Client: My target is a helix-turn-helix transcriptional regulator from Bacillota, with this sequence: MPKPRTQSGEKNLISQRLIELRKTHNMSQRDLAYKLQLAGYDMDKNVITRIETNKRYVTDLELKAIAEIFQVSYIFLIDGKDE

The starting design is a 94-residue minibinder: SEEEVEAEAGMTDEEKVENIRQGIVGIEARLARLNALHASGGISSALLAKVRQNLINDVEDDMASVRRNRDKSPLTAEYDSLMSQLEILLRKVQ

Folding the sequences together gives this model.
Amino acid sequence: MPKPRTQSGEKNLISQRLIELRKTHNMSQRDLAYKLQLAGYDMDKNVITRIETNKRYVTDLELKAIAEIFQVSYIFLIDGKDE
Amino acid sequence: SEEEVEAEAGMTDEEKVENIRQGIVGIEARLARLNALHASGGISSALLAKVRQNLINDVEDDMASVRRNRDKSPLTAEYDSLMSQLEILLRKVQ
Repeated sequence: MPKPRTQSGEKNLISQRLIELRKTHNMSQRDLAYKLQLAGYDMDKNVITRIETNKRYVTDLELKAIAEIFQVSYIFLIDGKDE
Repeated sequence: SEEEVEAEAGMTDEEKVENIRQGIVGIEARLARLNALHASGGISSALLAKVRQNLINDVEDDMASVRRNRDKSPLTAEYDSLMSQLEILLRKVQ
């Protein structure tokens, strides 16, 4: 079975909101990777770049890590809805 | 990597040099924080090794950027200075 993609061919739903969150917090991709690594999540700068450029699927563990770092809801990340 | 090459597309040499300069500043700051965590016992040896490797990768990515761009650029002196700084930083990060 091929892995799911959006109708526009994207591998994940969160790329744009991740870019926005990172920039709003004045964080480089390296800054975010560092913070994730210190929190115990195995996500390096290349993982973040590939998520932001829609070249990588996002696991539920990675989604949870991102939501925790930025203190946002999963619904915000997935759908862009404030909760 | 292809992602690094793509990110550089459309940047001037001056922008690439400044990007690397800021990268060095960021790596030094994160190394200092990591060293402080290590000295205080606030980080496991397994996590220390992972974060240290992440910093090494960042230094090596910037060295690769210098190598890709130095000979194509009029800013050879700037790139040579950055490579010298990166070599020192790589030794610090280990």

How does it sit on the target?

Consultant: The structures and outcomes here are all computed, not measured: each complex is predicted, then judged at its interface. The binder mainly uses helices 2 and 3. On helix 2, its Arg30 forms a salt bridge with target Asp31 and lies against target Tyr34 and the like-charged target Arg30. Binder Arg33 and Leu34 also meet Tyr34, while Leu37 rests on target Leu38.

On helix 3, Leu47 touches target Leu38, Val51 sits against target Tyr34 and Gln37, and Asp58 and Asp62 form salt bridges with target Arg30. From helix 1, Glu3 reaches target Thr49 and Glu6 pairs with target Lys55. This design is the initial baseline.

Client: How does the first trial, E3D with D58Y, fare?

Consultant: It ranks lower, so the baseline stays. Binder Asp3 trades contact with target Thr49 for a salt bridge to Lys55. Binder Tyr58 lies against target Arg30 and Lys45 but lacks the aspartate's salt bridge and backbone hydrogen bond to Arg30. That loss is a plausible cause, though the replacements come together.

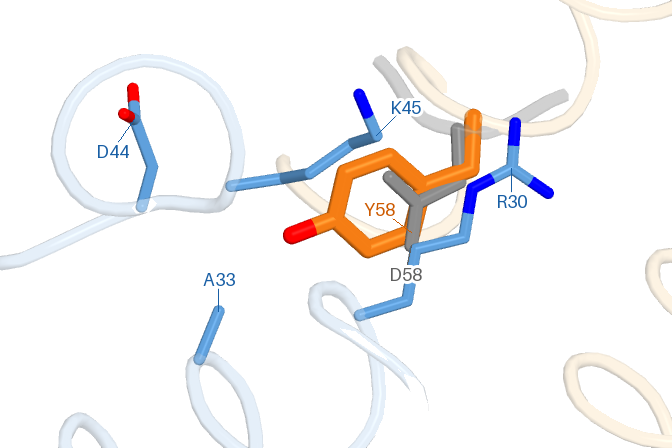
D58Y beside target Arg30 and Lys45, with the old side chain gray, the new one orange and target residues blue. The close-ups each come from a single predicted structure, whose polar contacts are dashed; only those that persist from model to model count as bonds in the text.

Client: What about G23A with R30Q, both on helix 2?

Consultant: The modelled interface deteriorates sharply, and the binder can no longer be placed reliably. Its Gly23 only grazes target Arg30, whereas its Arg30 engages target Arg30, Asp31 and Tyr34. Neutral glutamine cannot keep the salt bridge to Asp31, making R30Q the likelier cause.

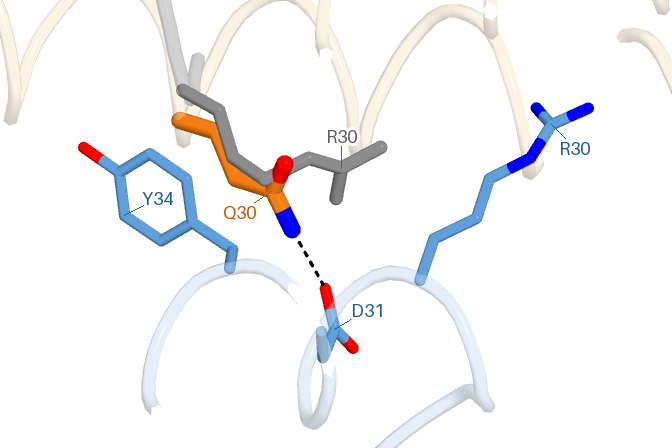
R30Q with target Arg30, Asp31 and Tyr34.

Client: And E4F together with L34E?

Consultant: That pair ranks far lower, with no trustworthy placement. In the baseline, binder Glu4 just brushes target Lys45, and Leu34 has a backbone hydrogen bond to target Tyr34. A charge beside that ring may be costly to bury, but the new phenylalanine could also contribute.

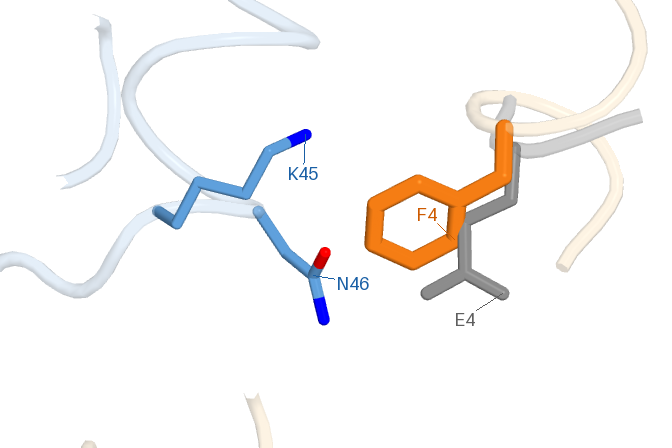
E4F with target Lys45 and Asn46.

Client: What does D58W do alone?

Consultant: It ranks far lower, and the prediction settles on no dependable arrangement. Binder Asp58 offers target Arg30 a compact, negatively charged partner. Tryptophan removes the charge and adds a bulky ring, and either could be the trouble.

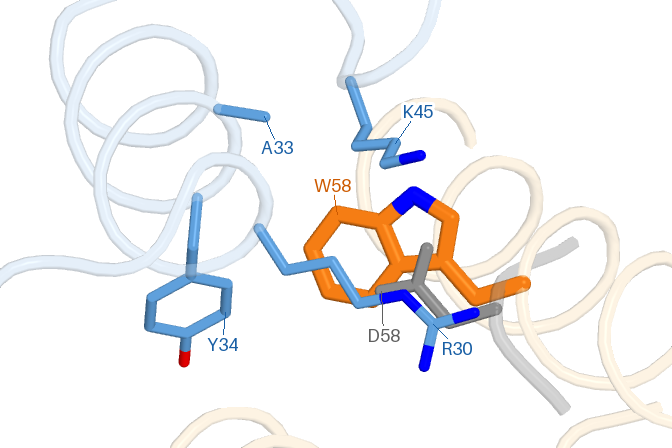
D58W among target Arg30, Ala33, Tyr34 and Lys45.

Client: How about R33E, on helix 2?

Consultant: The modelled interface improves, and R33E joins the baseline. Binder Arg33 simply leans on target Tyr34; Glu33 keeps that contact and adds a hydrogen bond. A carboxylate is a good acceptor for a tyrosine hydroxyl, which may explain the gain even though binder Leu34 loses its backbone hydrogen bond to the same residue.

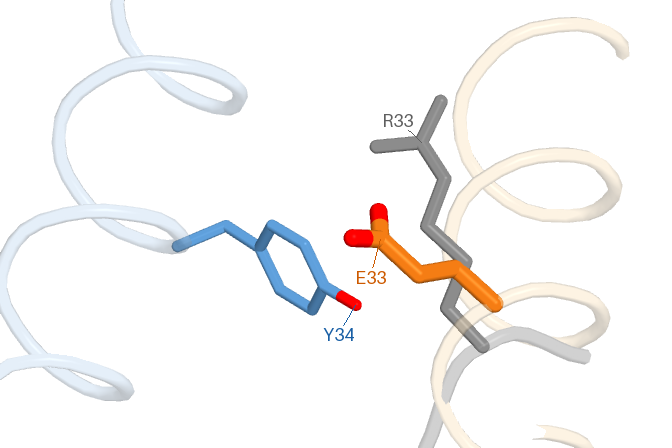
R33E next to target Tyr34.

Client: What happens with D62R, on helix 3?

Consultant: The design falls far below the new baseline, and its position on the target becomes uncertain. Binder Asp62 forms a salt bridge with target Arg30, so an arginine there presumably turns attraction into repulsion.

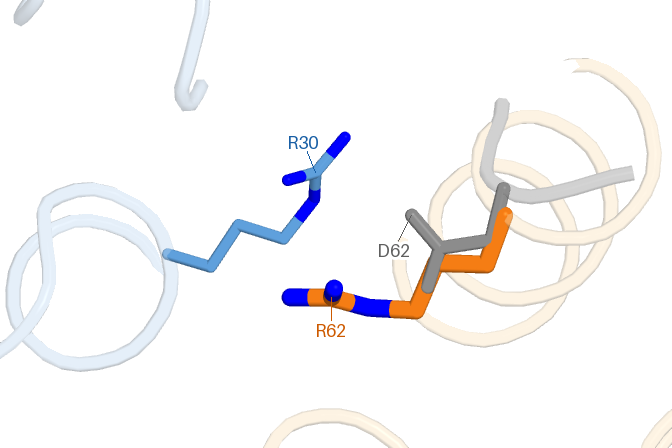
D62R with target Arg30.

Client: And the trial combining G10E and L37E?

Consultant: It ranks lower. Binder position 10, in a loop, has no lasting target contact either way. On helix 2, Glu37 gives up the leucine's contact with target Leu38, and Glu33 loses its hydrogen bond to target Tyr34. A carboxylate is a poor partner for a nonpolar leucine, so I suspect L37E, although it is not isolated.

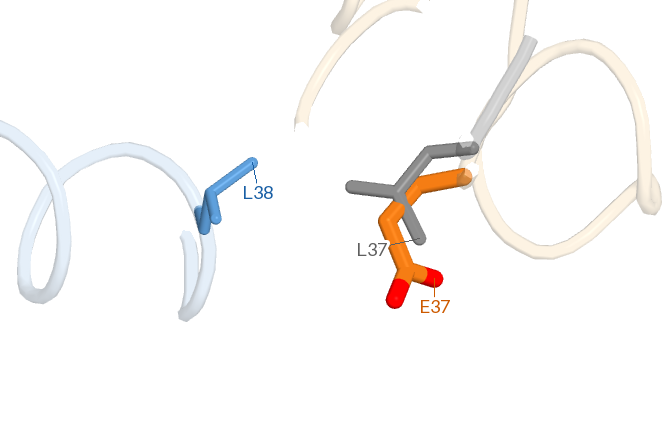
L37E with target Leu38.

Client: What comes of N54Q with D58E, both on helix 3?

Consultant: The ranking is about the same, and neither is kept. Binder Gln54 preserves the asparagine's contact and hydrogen bond with target Gln37 and also reaches Ala33. Binder Glu58 still touches target Arg30, but without the salt bridge or backbone hydrogen bond. A gain at one lengthened side chain may offset a loss at the other.

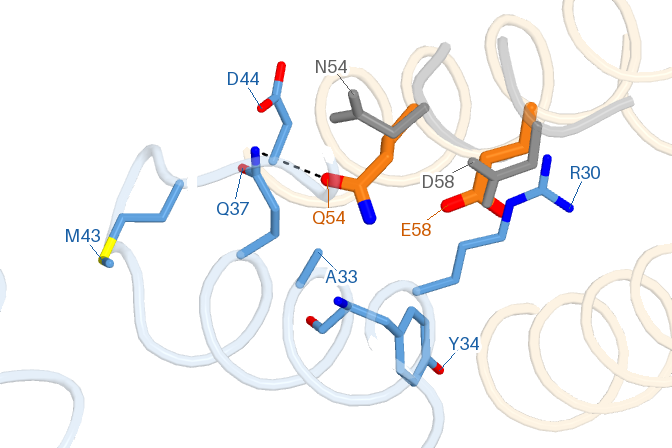
N54Q and D58E with target Arg30, Ala33, Tyr34 and Gln37.

Client: Where does E33K land?

Consultant: Far lower than the baseline. Binder Lys33 still lies against target Tyr34 but lacks the glutamate's hydrogen bond, and the return of binder Leu34's backbone bond does not compensate. Lysine resembles the original arginine, suggesting that this site prefers a hydrogen-bond acceptor to a long, positive side chain.

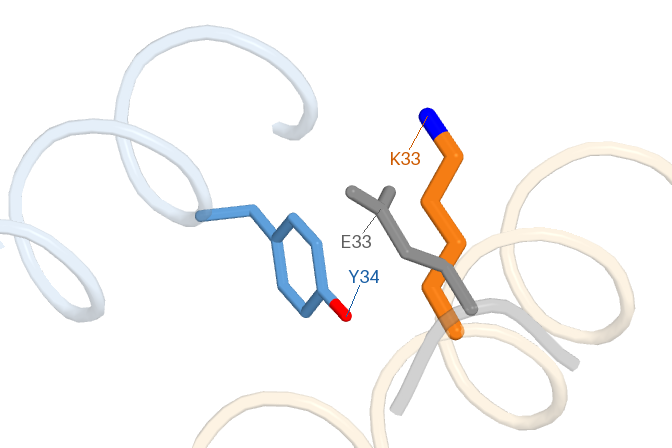
E33K next to target Tyr34.

Client: What about E4D with D62Q?

Consultant: The modelled interface deteriorates badly. Binder Gln62 loses the salt bridge and hardly reaches target Arg30, while Asp58 loses its backbone hydrogen bond to that residue. New salt bridges link binder Asp4 to target Arg30 and Lys45, and binder Asp61 to target Arg30, but apparently they cannot substitute for the original arrangement.

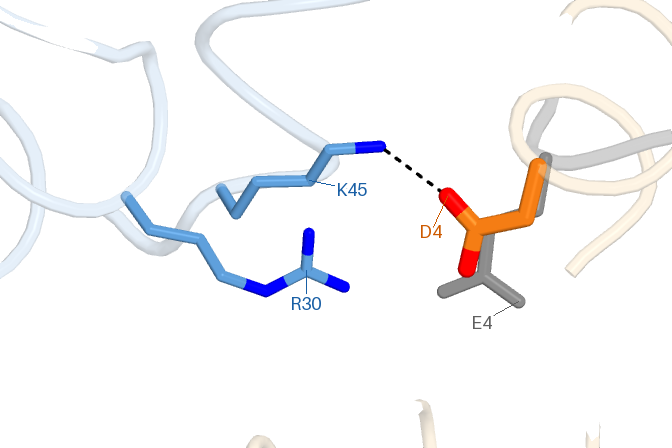
E4D with target Arg30 and Lys45.

Client: How do R30A and D62E do together?

Consultant: They rank far lower, leaving no reliable model of the complex. Alanine cannot reproduce binder Arg30's salt bridge to target Asp31 and offers much less surface to Tyr34. Binder Glu62 keeps its charge, but its extra length may misalign it with target Arg30. This trial cannot separate the effects.

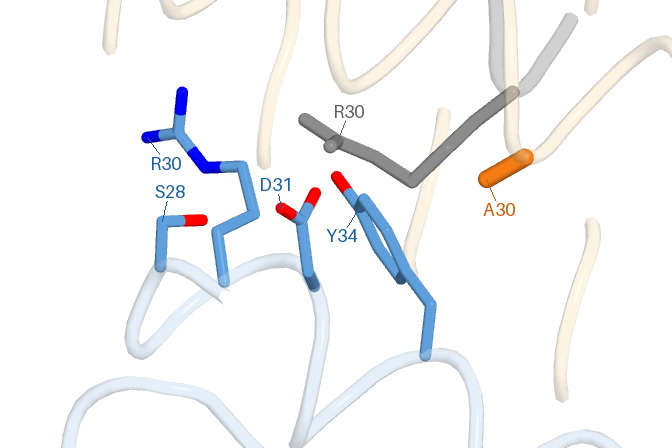
R30A with target Ser28, Arg30, Asp31 and Tyr34.

Client: And D62Q by itself?

Consultant: It too ranks far lower, and the binder's placement is in doubt. Glutamine is polar but neutral, so it cannot replace Asp62's salt bridge to target Arg30. Losing the aspartate is thus damaging even without a charge reversal, and could account for the result with E4D.

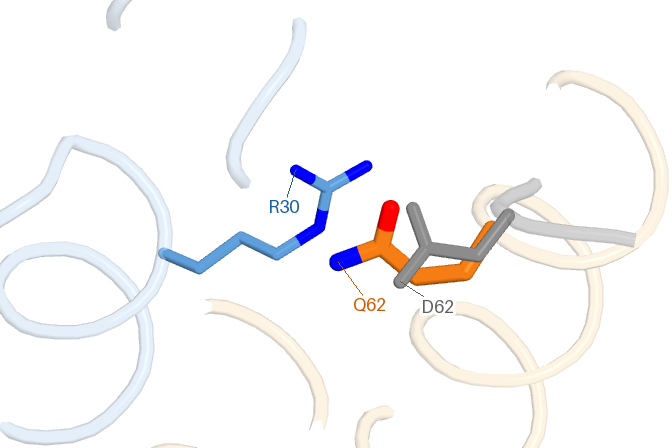
D62Q with target Arg30.

Client: What does the neighbouring replacement D61S do?

Consultant: It leaves the ranking essentially unchanged and is not carried forward. Aspartate and serine at binder position 61 both only skim target Arg30. An acid seems to matter when it is positioned to pair with that arginine, and much less when merely nearby.

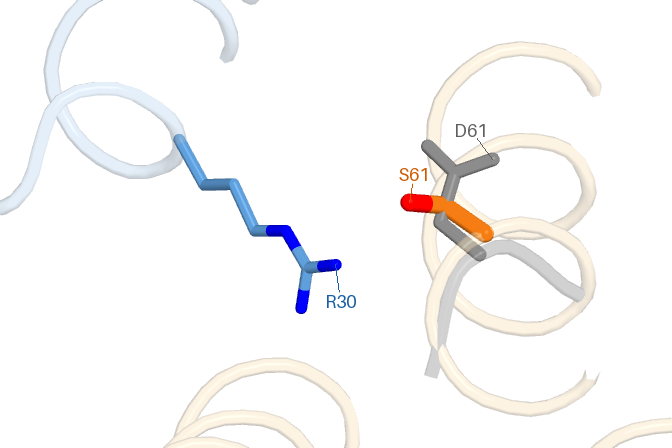
D61S with target Arg30.

Client: How does L37F compare?

Consultant: It comes out about level, so the baseline keeps Leu37. Phenylalanine rests on target Leu38 just as leucine does. The position appears to accept either nonpolar side chain, with no evident benefit from the larger ring.

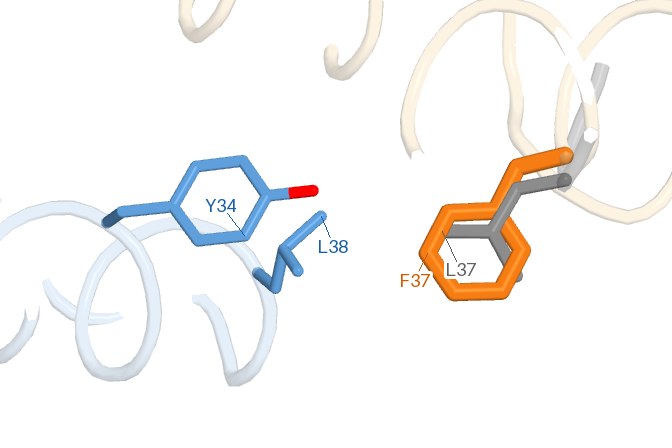
L37F with target Tyr34 and Leu38.

Client: What about E33H with L48A?

Consultant: That design ranks higher and becomes the baseline. Binder His33, whose ring can donate or accept a hydrogen bond, keeps both the bond and the contact with target Tyr34. Position 48, on helix 3, has no persistent target contact before or after.

The surroundings shift, however. Binder Leu34 now nestles against Tyr34 and regains its backbone hydrogen bond, while Val51 picks up target Leu38 as Leu47 lets go. A snugger fit there may explain the gain, but neither replacement can be credited alone.

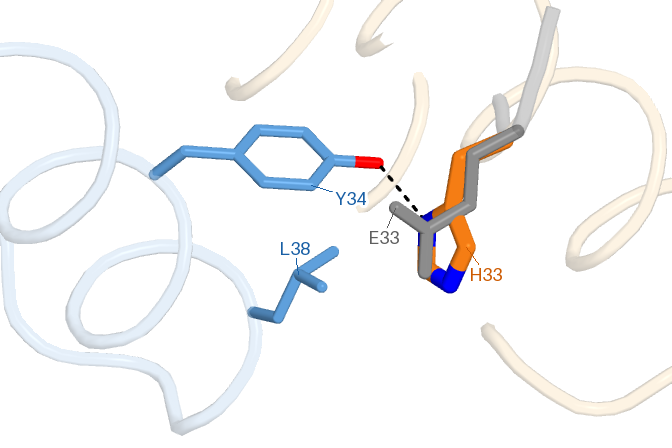
E33H with target Tyr34 and Leu38.

Client: How does E3D alone fare on this baseline?

Consultant: There is little difference, and Glu3 stays. That binder glutamate now touches target Thr49 and Arg50, forming a salt bridge with the latter. The shorter aspartate keeps Arg50, loses Thr49 and adds a salt bridge to target Lys55. Either acid seems to suit this positive patch, which also points toward D58Y as the problem in the first trial.

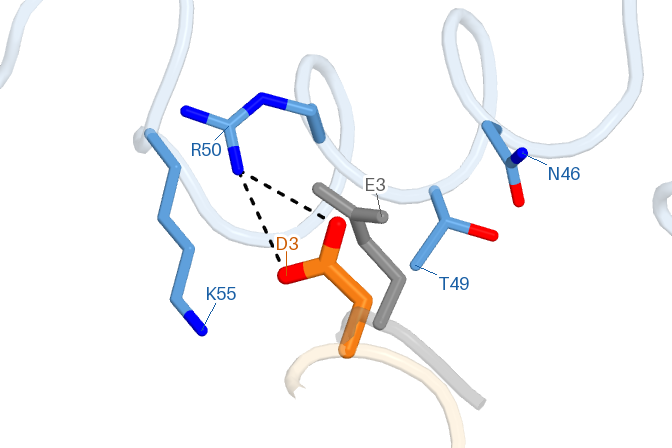
E3D with target Thr49, Arg50 and Lys55.

Client: And V51K with D58E?

Consultant: The modelled interface deteriorates severely, with no credible docking left. Binder Val51 fits against target Tyr34, Gln37 and Leu38, a largely nonpolar spot where a long, charged lysine is probably unwelcome. D58E is tolerated alongside N54Q, so V51K is the stronger suspect, though disturbing Asp58's pairing with target Arg30 may add to the damage.

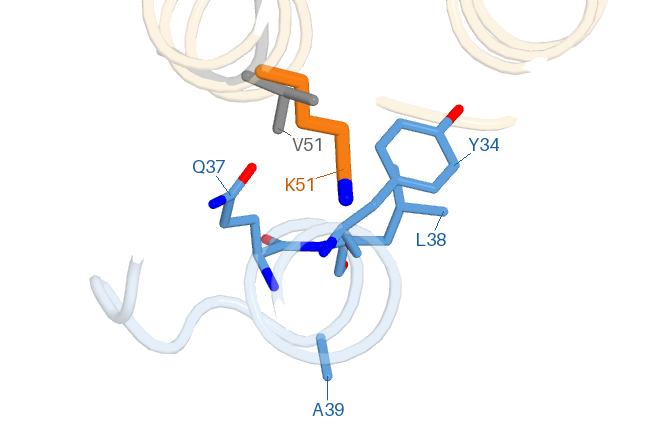
V51K laid onto the earlier design's pose, with target Tyr34, Gln37 and Leu38.

Client: What is the effect of K16I with S45E?

Consultant: The ranking holds roughly steady, and the baseline is retained. Binder positions 16, on helix 2, and 45, on helix 3, make no sustained contact with the target before or after, which probably explains why such different side chains matter so little.

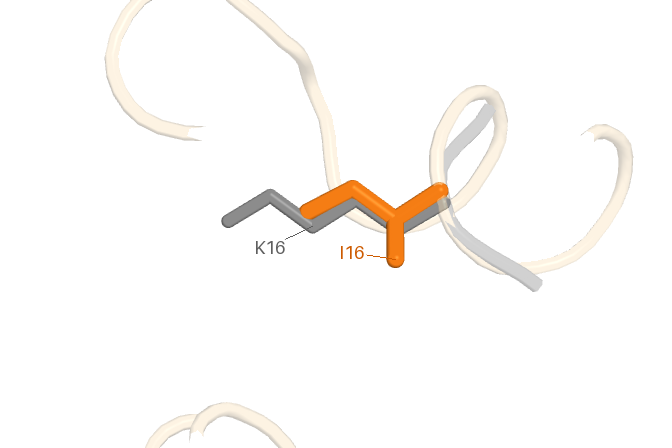
K16I, with no target residue close enough to be drawn.

Client: Which design is best overall?

Consultant: The one carrying R33H and L48A relative to the start. It ranks far higher than the starting design, and its interface is predicted with confidence: SEEEVEAEAGMTDEEKVENIRQGIVGIEARLAHLNALHASGGISSALAAKVRQNLINDVEDDMASVRRNRDKSPLTAEYDSLMSQLEILLRKVQ

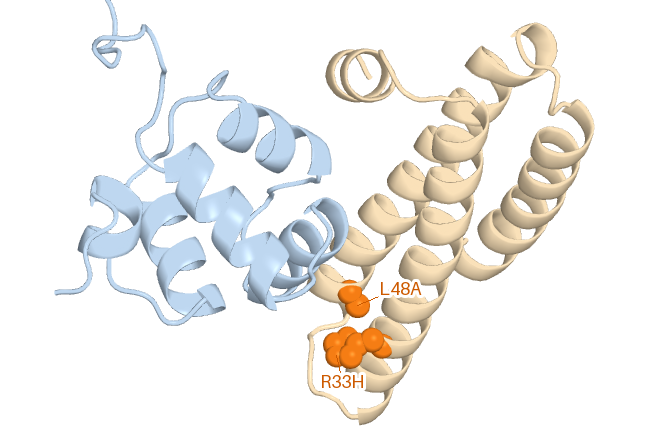
The whole final complex, with the target pale blue, the binder pale orange and side chains that differ from the start as orange spheres.

Client: So what does this target want from a binder?

Consultant: The predictions favor charge pairing beside a closely fitted nonpolar patch. Target Arg30 is best served by aspartates at binder positions 58 and 62. Single replacements support both, although Glu58 is tolerated together with Gln54. Target Asp31 pairs with binder Arg30, which looks worth keeping on the evidence of paired replacements.

Around target Tyr34, Gln37 and Leu38, the models favor a hydrogen-bonding histidine or glutamate at binder position 33, nonpolar Leu34 and Val51, leucine or phenylalanine at 37, and an amide at 54. Either acid at binder position 3 suits the area around target Arg50, while positions 16, 45 and 61 appear more forgiving.

The predictions argue against large aromatics at binder position 58, glutamine or arginine at 62, and long positive side chains at 33. Less certainly, because those replacements come in pairs, they also argue against putting a charge at 34, 37 or 51.